User: What is the target, and what is the site like?

Advisor: It is small nuclear ribonucleoprotein F, a eukaryotic Sm protein of the spliceosome. The site is mostly beta strand, with hydrophobic side chains bordered by polar and charged ones. All structures and binding outcomes here are computational estimates, and none has been measured.

User: The target sequence is: MSSLPLNPKPFLNGLTGKPVMVKLKWGMEYKGYLVSVDGYMNMQLANTEEYIDGALSGHLGEVLIRCNNVLYIRGVEEEEEDGEMRE

The starting antibody Fv is: VH: QVQLVQSGAEVKKPGSSVKVSCKASGYTFDNYAISWVRQAPGQGLEYLGIIILIIDEANYNEKFKGRVTITADKSTSTAYMELSSLRSEDTAVYYCARHSSPLVLVLKDDLVWGQGTMVTVSS VL: DVVMTQSPLSLPVTLGQPASISCRSSQSVAKSLGFTFLYWFQQRPGQSPRRLIYKVSNRDSGVPDRFSGSGSGTDFTLKISRVEAEDVGVYYCMQDDEGIWTFGQGTKLEIK

This is the structural model for those sequences.
């Protein structure tokens, strides 16, 4: 797992189109495909799942995440993680 | 079947307080935000504030800061809005609305309204 | 302070004819990653508000395609291509700025 400091543009560009895990300052995590990043390092994710305390809490689809809320971002190995949705 | 069911109508005297409840069902309460909006008779919609349940943080319209308190009880999936020092101008229908937390901007966000609670402030 | 100004405030329309409602913001509406946080609501008599349009031009679930939204910056428009009797009510634009909602004053649509 790698931590992402703010403003590492080459690292984020390398993750575009790939699955990522984004952890917010408050502890919740978002797993999805990185669609785009703007010049302020704000991120657009697709097929996004929300994790609270390590447990899947919902499927959010497409989301925008502001960089000032981000604690870290990391790449995630592509697995068959389209498994069971929590009901 | 996301539902928000609000408490019943209230008649209050000036200077008192009112606490309106908004009971949520059909979804994971803690993952969303609840906003409060009011509408005086014959008037438009007016925002009061929000509670962001994931972080248990409330923010208020500056006009009402100091008189409004928004809280929640996660064990009963119920949000509350309390307005103090009531005046006749506070006579309105009060609505709660559930939507995605503003911490993560969900592009296809679902918005659900409560049925409204009439609060009448009169001598 | 952001002020959202609607025109007209009263909109009598002949059944089956188009209607257009303008919303002007005193400042550029909140925007992130190319998405503008401008919304349209409908409130039928005696009912809670119902969201029609989110993020300028996207119809909410169950909203008929005769409703459309457009605009950018400070100027936005809601159009109804052919007004039906069920469209009677008050229409509000709203900006959502990180959870802070600012409504326009409303446009009352009524059938002539």
């Amino acid at each position: 797992m790698s931590s992402l400091p703010l403003n590492p543009k080459p690292f984020l560009n390398g993750l575009t189109g790939k699955p990522v895990m984004v952890k917010l300052k408050w502890g919740m995590e978002y797993k999805g495909y990185l669609v785009s990043v703007d010049g302020y390092m704000n991120m657009q994710l697709a097929n996004t799942e929300e994790y609270i305390d390590g447990a899947l809490s919902g499927h959010l689809g497409e989301v925008l995440i502001r960089c000032n809320n981000v604690l870290y971002i990391r790449g995630v190995e592509e697995e068959e993680e389209d498994g069971e949705m929590r009901e | 079947q996301v539902q928000l069911v609000q408490s019943g109508a209230e008649v209050k005297k000036p200077g008192s307080s009112v606490k309106v409840s908004c009971k949520a069902s059909g979804y994971t309460f803690d993952n969303y935000a609840i906003s409060w909006v009011r509408q005086a008779p014959g008037q438009g919609l007016e925002y009061l504030g929000i509670i962001i349940l994931i972080i248990d943080e409330a923010n208020y319209n500056e006009k009402f800061k100091g008189r409004v308190t928004i809280t929640a009880d996660k064990s009963t999936s119920t949000a509350y809005m309390e307005l103090s020092s009531l005046r006749s101008e506070d006579t309105a229908v009060y609505y709660c609305a559930r939507h995605s937390s503003p911490l993560v901007l969900v592009l296809k966000d679902d918005l659900v309204w409560g049925q409204g609670t009439m609060v009448t402030v009169s001598s | 302070d952001v002020v959202m100004t609607q025109s007209p405030l009263s909109l009598p329309v002949t059944l089956g004819q188009p209607a257009s409602i303008s919303c002007r913001s005193s400042q550029s509406v909140a925007k992130s990653l190319g998405f503008t946080f401008l919304y349209w609501f409908q409130q039928r008599p005696g009912q809670s508000p119902r969201r029609l349009i989110y993020k300028v031009s996207n119809r909410d679930s169950g909203v008929p395609d005769r409703f459309s939204g457009s605009g950018s910056g400070t100027d936005f428009t809601l159009k109804i291509s052919r007004v039906e009797a069920e469209d009677v009510g008050v229409y509000y634009c709203m900006q959502d700025d990180e959870g802070i909602w600012t409504f326009g004053q409303g446009t009352k649509l009524e059938i002539k």

How do they meet?

Advisor: Numbering is sequential along each chain, with H: marking the heavy chain, L: the light chain, and no prefix the target. CDR-H3 forms backbone hydrogen bonds with Glu62 and Leu64, while CDR-L1 gathers around Leu64. CDR-H2 rests on Trp26 and Met28, CDR-H1 reaches Ile52 and Ser57, and L:Glu98 forms a salt bridge with Arg66.

User: What happens with asparagine in place of L:Leu33?

Advisor: The swap is predicted to be neutral, so the start remains the running best. Leucine lies against Asp38, Asn42, Met43 and Leu64. Asparagine keeps the Leu64 contact and hydrogen bonds to Ser36 and the Asn42 backbone, which may offset the lost packing.

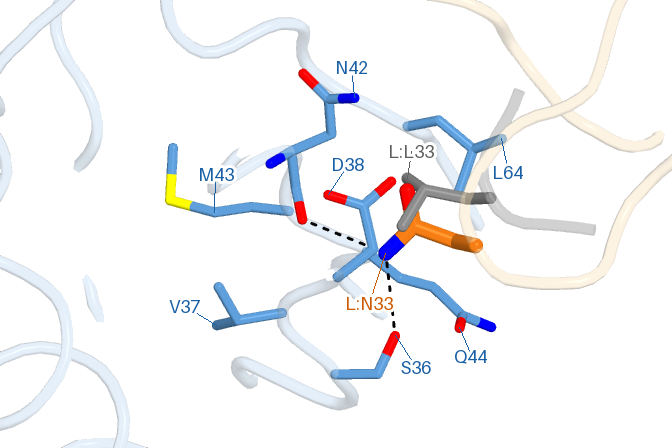
Asparagine (orange) in place of L:Leu33 (gray), with target residues including Ser36, Asn42 and Leu64 in blue. Here and below, any dashes link polar atoms that lie close in one sampled model; the discussion ignores those that don't recur across predictions.

User: And tryptophan in place of H:Ile55, with tyrosine in place of L:Leu33?

Advisor: Predicted binding is far weaker. The original residues touch Trp26 and the patch around Asn42, respectively, but this variant cannot be placed reliably on the target. The larger rings may not fit, though neither can be blamed individually.

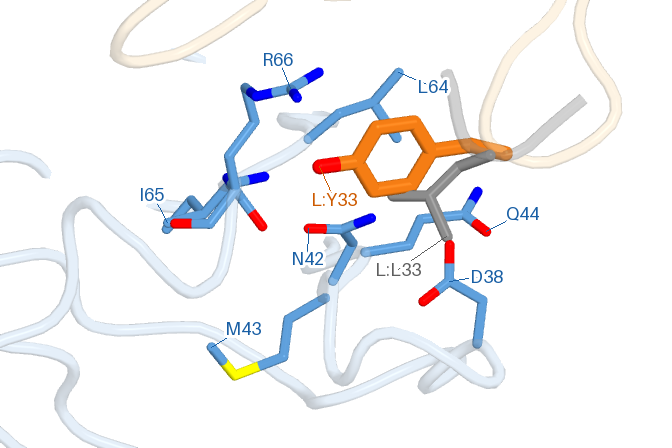
Tyrosine in place of L:Leu33, shown with Asp38, Asn42, Met43 and Leu64.

User: What about valine in place of H:Leu107?

Advisor: This is predicted to stabilize the complex, and it becomes the running best. Both residues make the backbone hydrogen bond with Glu62 and sit against Glu62 and Leu64, so the contacts do not explain the gain. Valine's beta branching favors an extended backbone, which might suit this pairing.

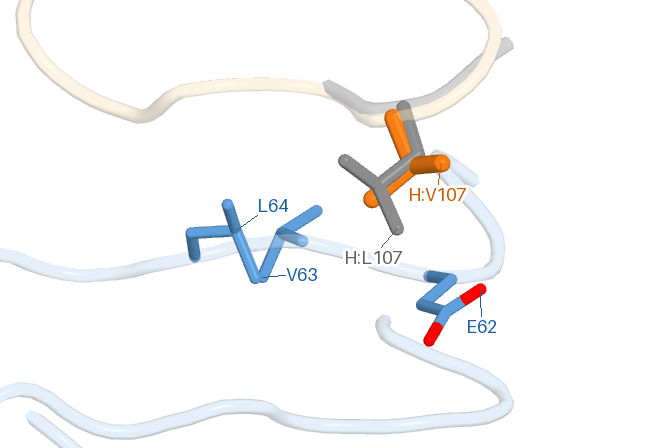
Valine in place of H:Leu107, with Glu62, Val63 and Leu64.

User: How about glutamate in place of H:Val106 and tryptophan in place of L:Phe37?

Advisor: The pair is predicted to be strongly deleterious. The positions still touch Leu60 and Leu64, respectively, but H:Leu105 loses its packing against Leu64. A charge beside hydrophobic Leu60 could be costly, or tryptophan could crowd the area around Leu64; the variant does not separate these effects.

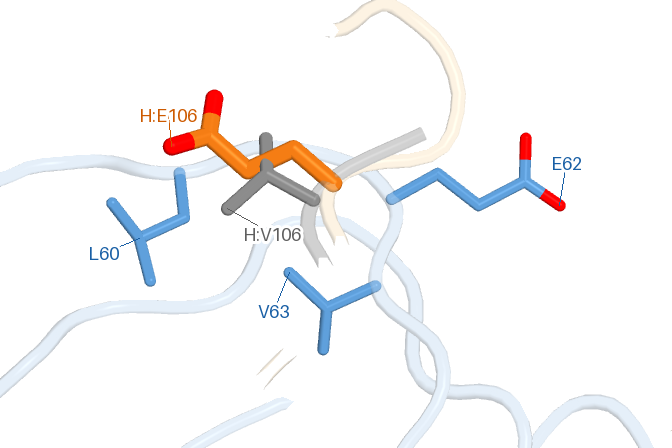
Glutamate in place of H:Val106, with Leu60, Glu62 and Val63.

User: And tyrosine in place of H:Val106, with arginine in place of L:Ser32?

Advisor: Predicted binding is much weaker. Tyrosine retains the Leu60 contact. Where serine only grazes the target, arginine leans on Asn42 and brings its positive charge near Arg66. Contacts appear elsewhere with Trp26, Asp38 and Gln44, but H:Val104 leaves Val63, and H:Val107 loses its hydrogen bond and packing with Glu62. Charge repulsion, a displaced CDR-H3, or both may be responsible.

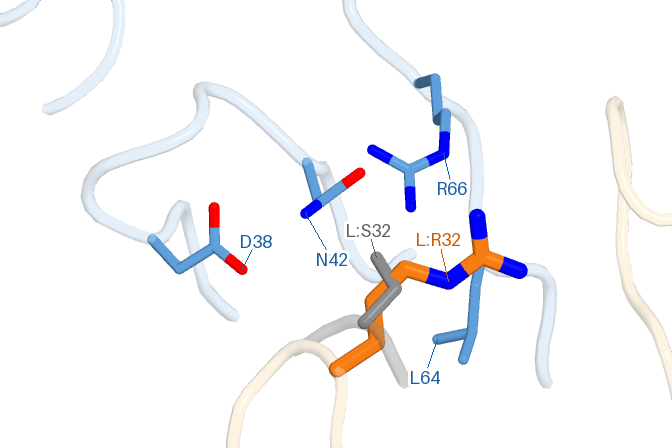
Arginine in place of L:Ser32, with Asp38, Asn42, Leu64 and Arg66.

User: What does arginine in place of H:Val107 do?

Advisor: It is predicted to destabilize the complex greatly. Valine pairs with the Glu62 backbone and touches Leu64, whereas the arginine variant has no dependable modelled arrangement. Despite the nearby glutamate, a long, charged side chain seems poorly suited here.

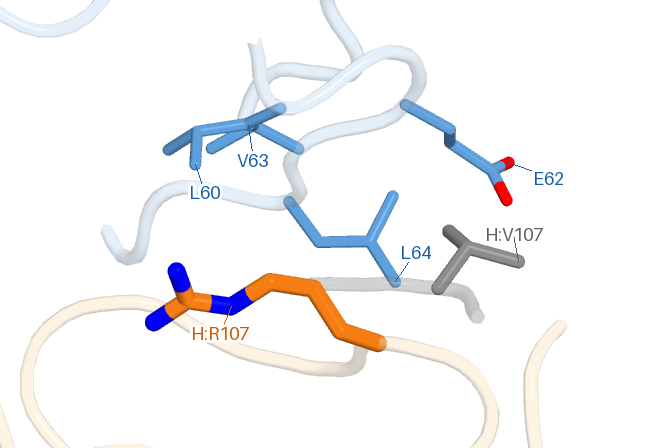
Arginine in place of H:Val107, shown with Leu60, Glu62, Val63 and Leu64.

User: And histidine in place of L:Phe35?

Advisor: The swap is predicted to be deleterious. Either ring contacts Leu64, but histidine is smaller and more polar, so it probably makes a poorer partner for that hydrophobic side chain.

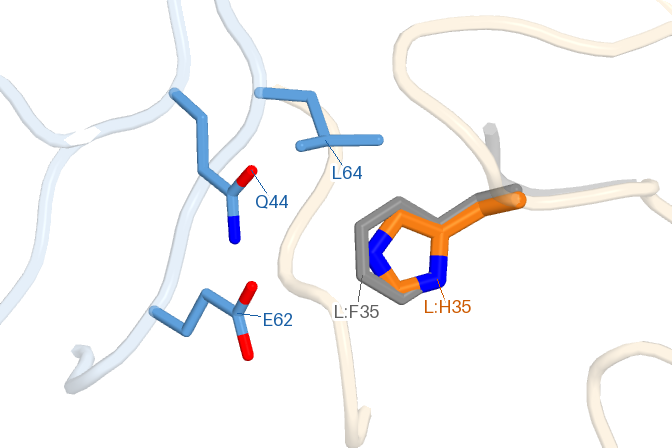
Histidine in place of L:Phe35, with Gln44, Glu62 and Leu64.

User: What about isoleucine in place of H:Leu105?

Advisor: Predicted binding is stronger, and the swap joins H:Val107 in the running best. Backbone pairing and packing with Leu64 persist, while neighboring H:Val104 now reaches Leu24. Beta branching may again help hold the loop along the target strand.

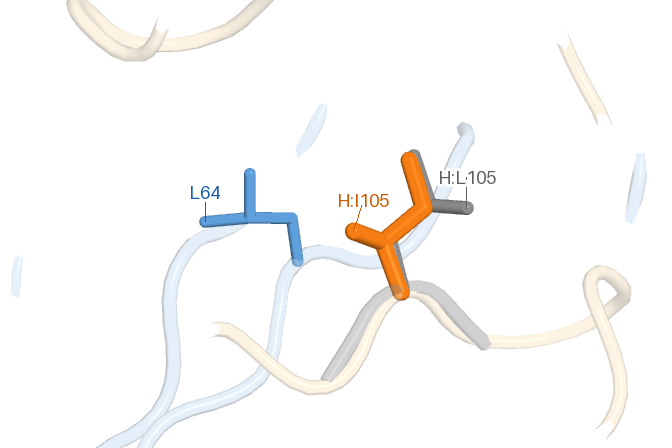
Isoleucine in place of H:Leu105, with Leu64.

User: And isoleucine in place of H:Leu103?

Advisor: This one is predicted to be neutral and is not kept. Isoleucine preserves the Trp26 contact and the backbone hydrogen bond to Asn69, and adds packing against Asn69. Meanwhile H:Asn31 loses Ile52 and H:Val104 loses Leu24, perhaps cancelling any gain.

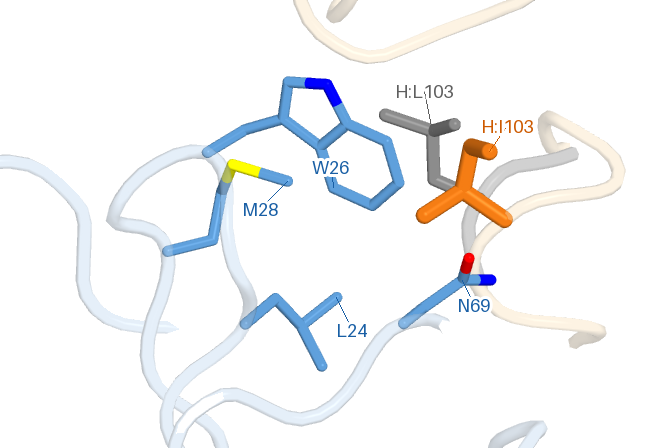
Isoleucine in place of H:Leu103, with Leu24, Trp26, Met28 and Asn69.

User: How does aspartate in place of L:Glu98 fare?

Advisor: Predicted binding is about the same, so glutamate stays. Glutamate lies against Arg66 and forms a salt bridge, while the shorter aspartate hardly reaches it. That suggests the bridge contributes little overall.

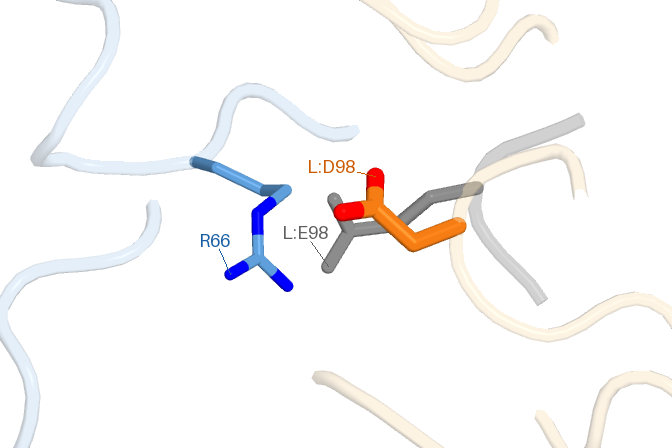
Aspartate in place of L:Glu98, with Arg66.

User: What about asparagine in place of H:Leu103, with isoleucine in place of L:Phe35?

Advisor: Together they are predicted to be highly deleterious. Asparagine adds hydrogen bonding and packing with Asn69 but gives up Trp26, while isoleucine still meets Leu64. Elsewhere, contacts with Ile52, Leu24 and Val63 disappear. Less hydrophobic cover on Trp26 is a plausible cause, but losing the phenylalanine ring may matter too.

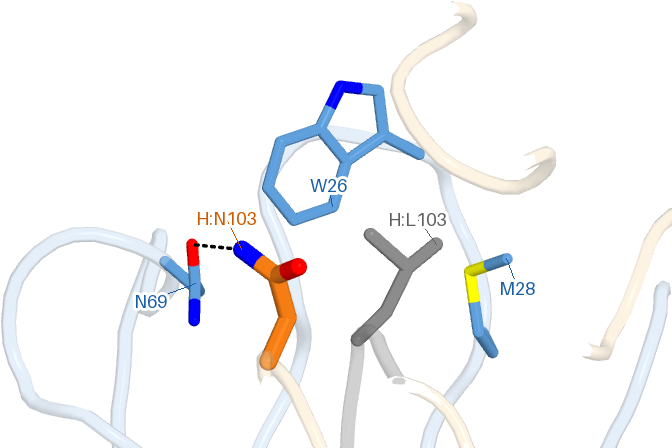
Asparagine in place of H:Leu103, with Trp26, Met28 and Asn69.

User: And alanine in place of H:Val104, with leucine in place of L:Ser32?

Advisor: The pair is predicted to be beneficial, and both enter the running best. Valine touches Leu24, Tyr30, Val63 and Ile65, of which alanine keeps only Tyr30, and L:Leu33 loses a contact with Val37. Leucine, however, settles against Asn42, Leu64 and Arg66, where serine makes only glancing contact. The added packing may outweigh the losses, or alanine may ease the loop's fit; neither swap is tested alone.

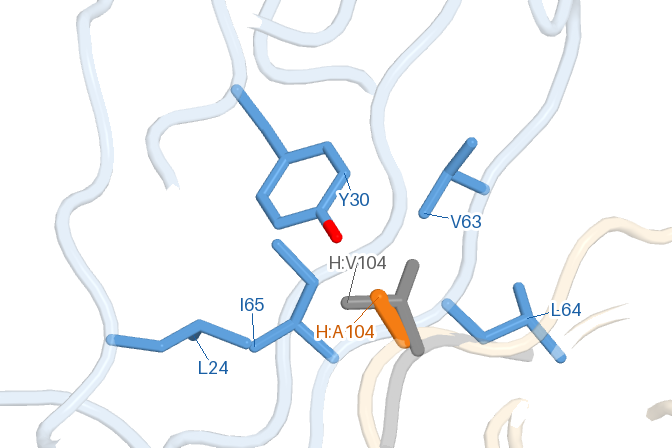
Alanine in place of H:Val104, with Leu24, Tyr30, Val63 and Ile65.

User: What happens with phenylalanine in place of H:Ile54?

Advisor: It is predicted to be neutral, leaving the running best unchanged. Isoleucine touches Met28, and the ring extends to Trp26 and Ile52 as well. The wider footprint brings no evident advantage, for reasons the contacts do not reveal.

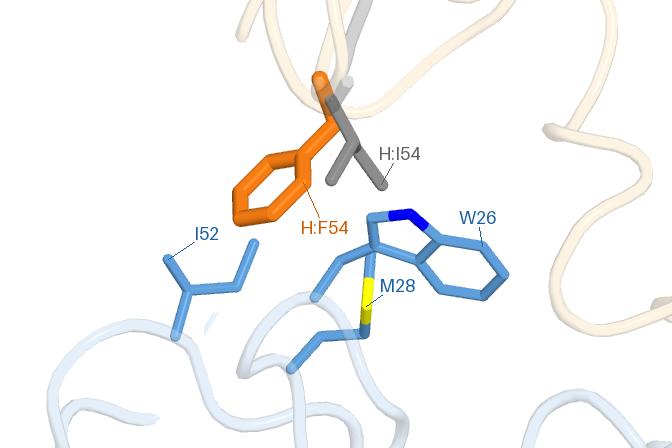
Phenylalanine in place of H:Ile54, with Trp26, Met28 and Ile52.

User: And arginine in place of H:Asn31?

Advisor: Predicted binding is essentially unchanged, and asparagine stays. Arginine keeps the Ile52 contact, adds a salt bridge with Glu50, and both touches and hydrogen bonds to Ser57. The cost of desolvating and ordering a flexible side chain may absorb those gains.

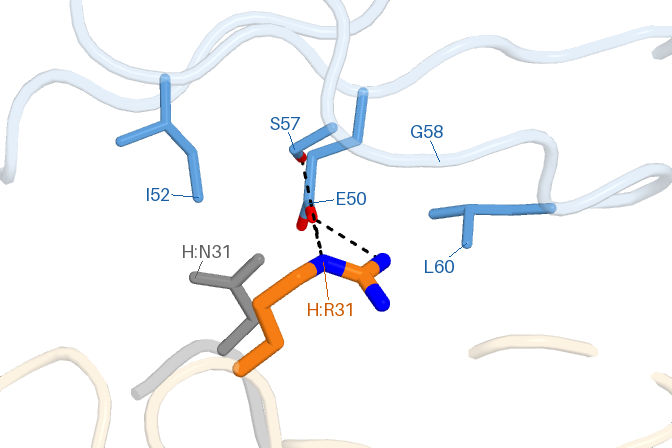
Arginine in place of H:Asn31, with Glu50, Ile52, Ser57 and Leu60.

User: What if arginine in place of H:Asn31 comes with isoleucine in place of H:Pro102?

Advisor: The combination is also predicted to be neutral and is not carried forward. Arginine rests on Ile52 and Ser57, here without the salt bridge. Proline only brushes Asn69, and isoleucine finds no consistent contact, so it seems to add little.

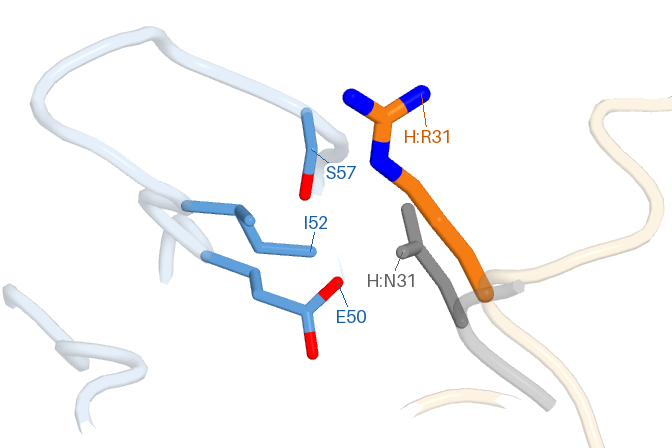
Arginine in place of H:Asn31, with Glu50, Ile52 and Ser57.

User: Which design is best overall?

Advisor: It carries alanine in place of H:Val104, isoleucine in place of H:Leu105, valine in place of H:Leu107 and leucine in place of L:Ser32. Its predicted binding is far stronger than the start's, and its interface is modelled with confidence.

Its sequence is: VH: QVQLVQSGAEVKKPGSSVKVSCKASGYTFDNYAISWVRQAPGQGLEYLGIIILIIDEANYNEKFKGRVTITADKSTSTAYMELSSLRSEDTAVYYCARHSSPLAIVVKDDLVWGQGTMVTVSS VL: DVVMTQSPLSLPVTLGQPASISCRSSQSVAKLLGFTFLYWFQQRPGQSPRRLIYKVSNRDSGVPDRFSGSGSGTDFTLKISRVEAEDVGVYYCMQDDEGIWTFGQGTKLEIK

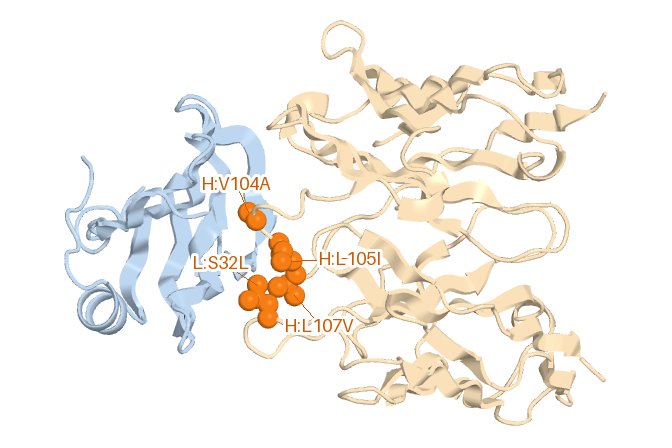
The whole final complex, with the target pale blue, the binder pale orange and side chains that differ from the start as orange spheres.

User: So what does this target want from a binder?

Advisor: The predictions favor a CDR-H3 that pairs with the backbone of Glu62 and Leu64, using beta-branched hydrophobic residues at H:Ile105 and H:Val107. Alongside them, H:Val106 covers Leu60, and leucine or isoleucine at H:103 covers Trp26. They also favor a nonpolar CDR-L1 cluster around Leu64, including L:Phe35, L:Phe37 and L:Leu32, the last supported only together with H:Ala104. Position L:33 accepts leucine or asparagine.

The predictions disfavor arginine at H:107 and histidine at L:35. Paired swaps suggest caution with charge or bulk at H:106, a polar residue at H:103, positive charge near Arg66, and larger rings at H:55, L:33 or L:37. Salt bridges to Glu50 or Arg66 and extra packing from H:54 make little predicted difference, so the fit around Leu64 appears to matter most.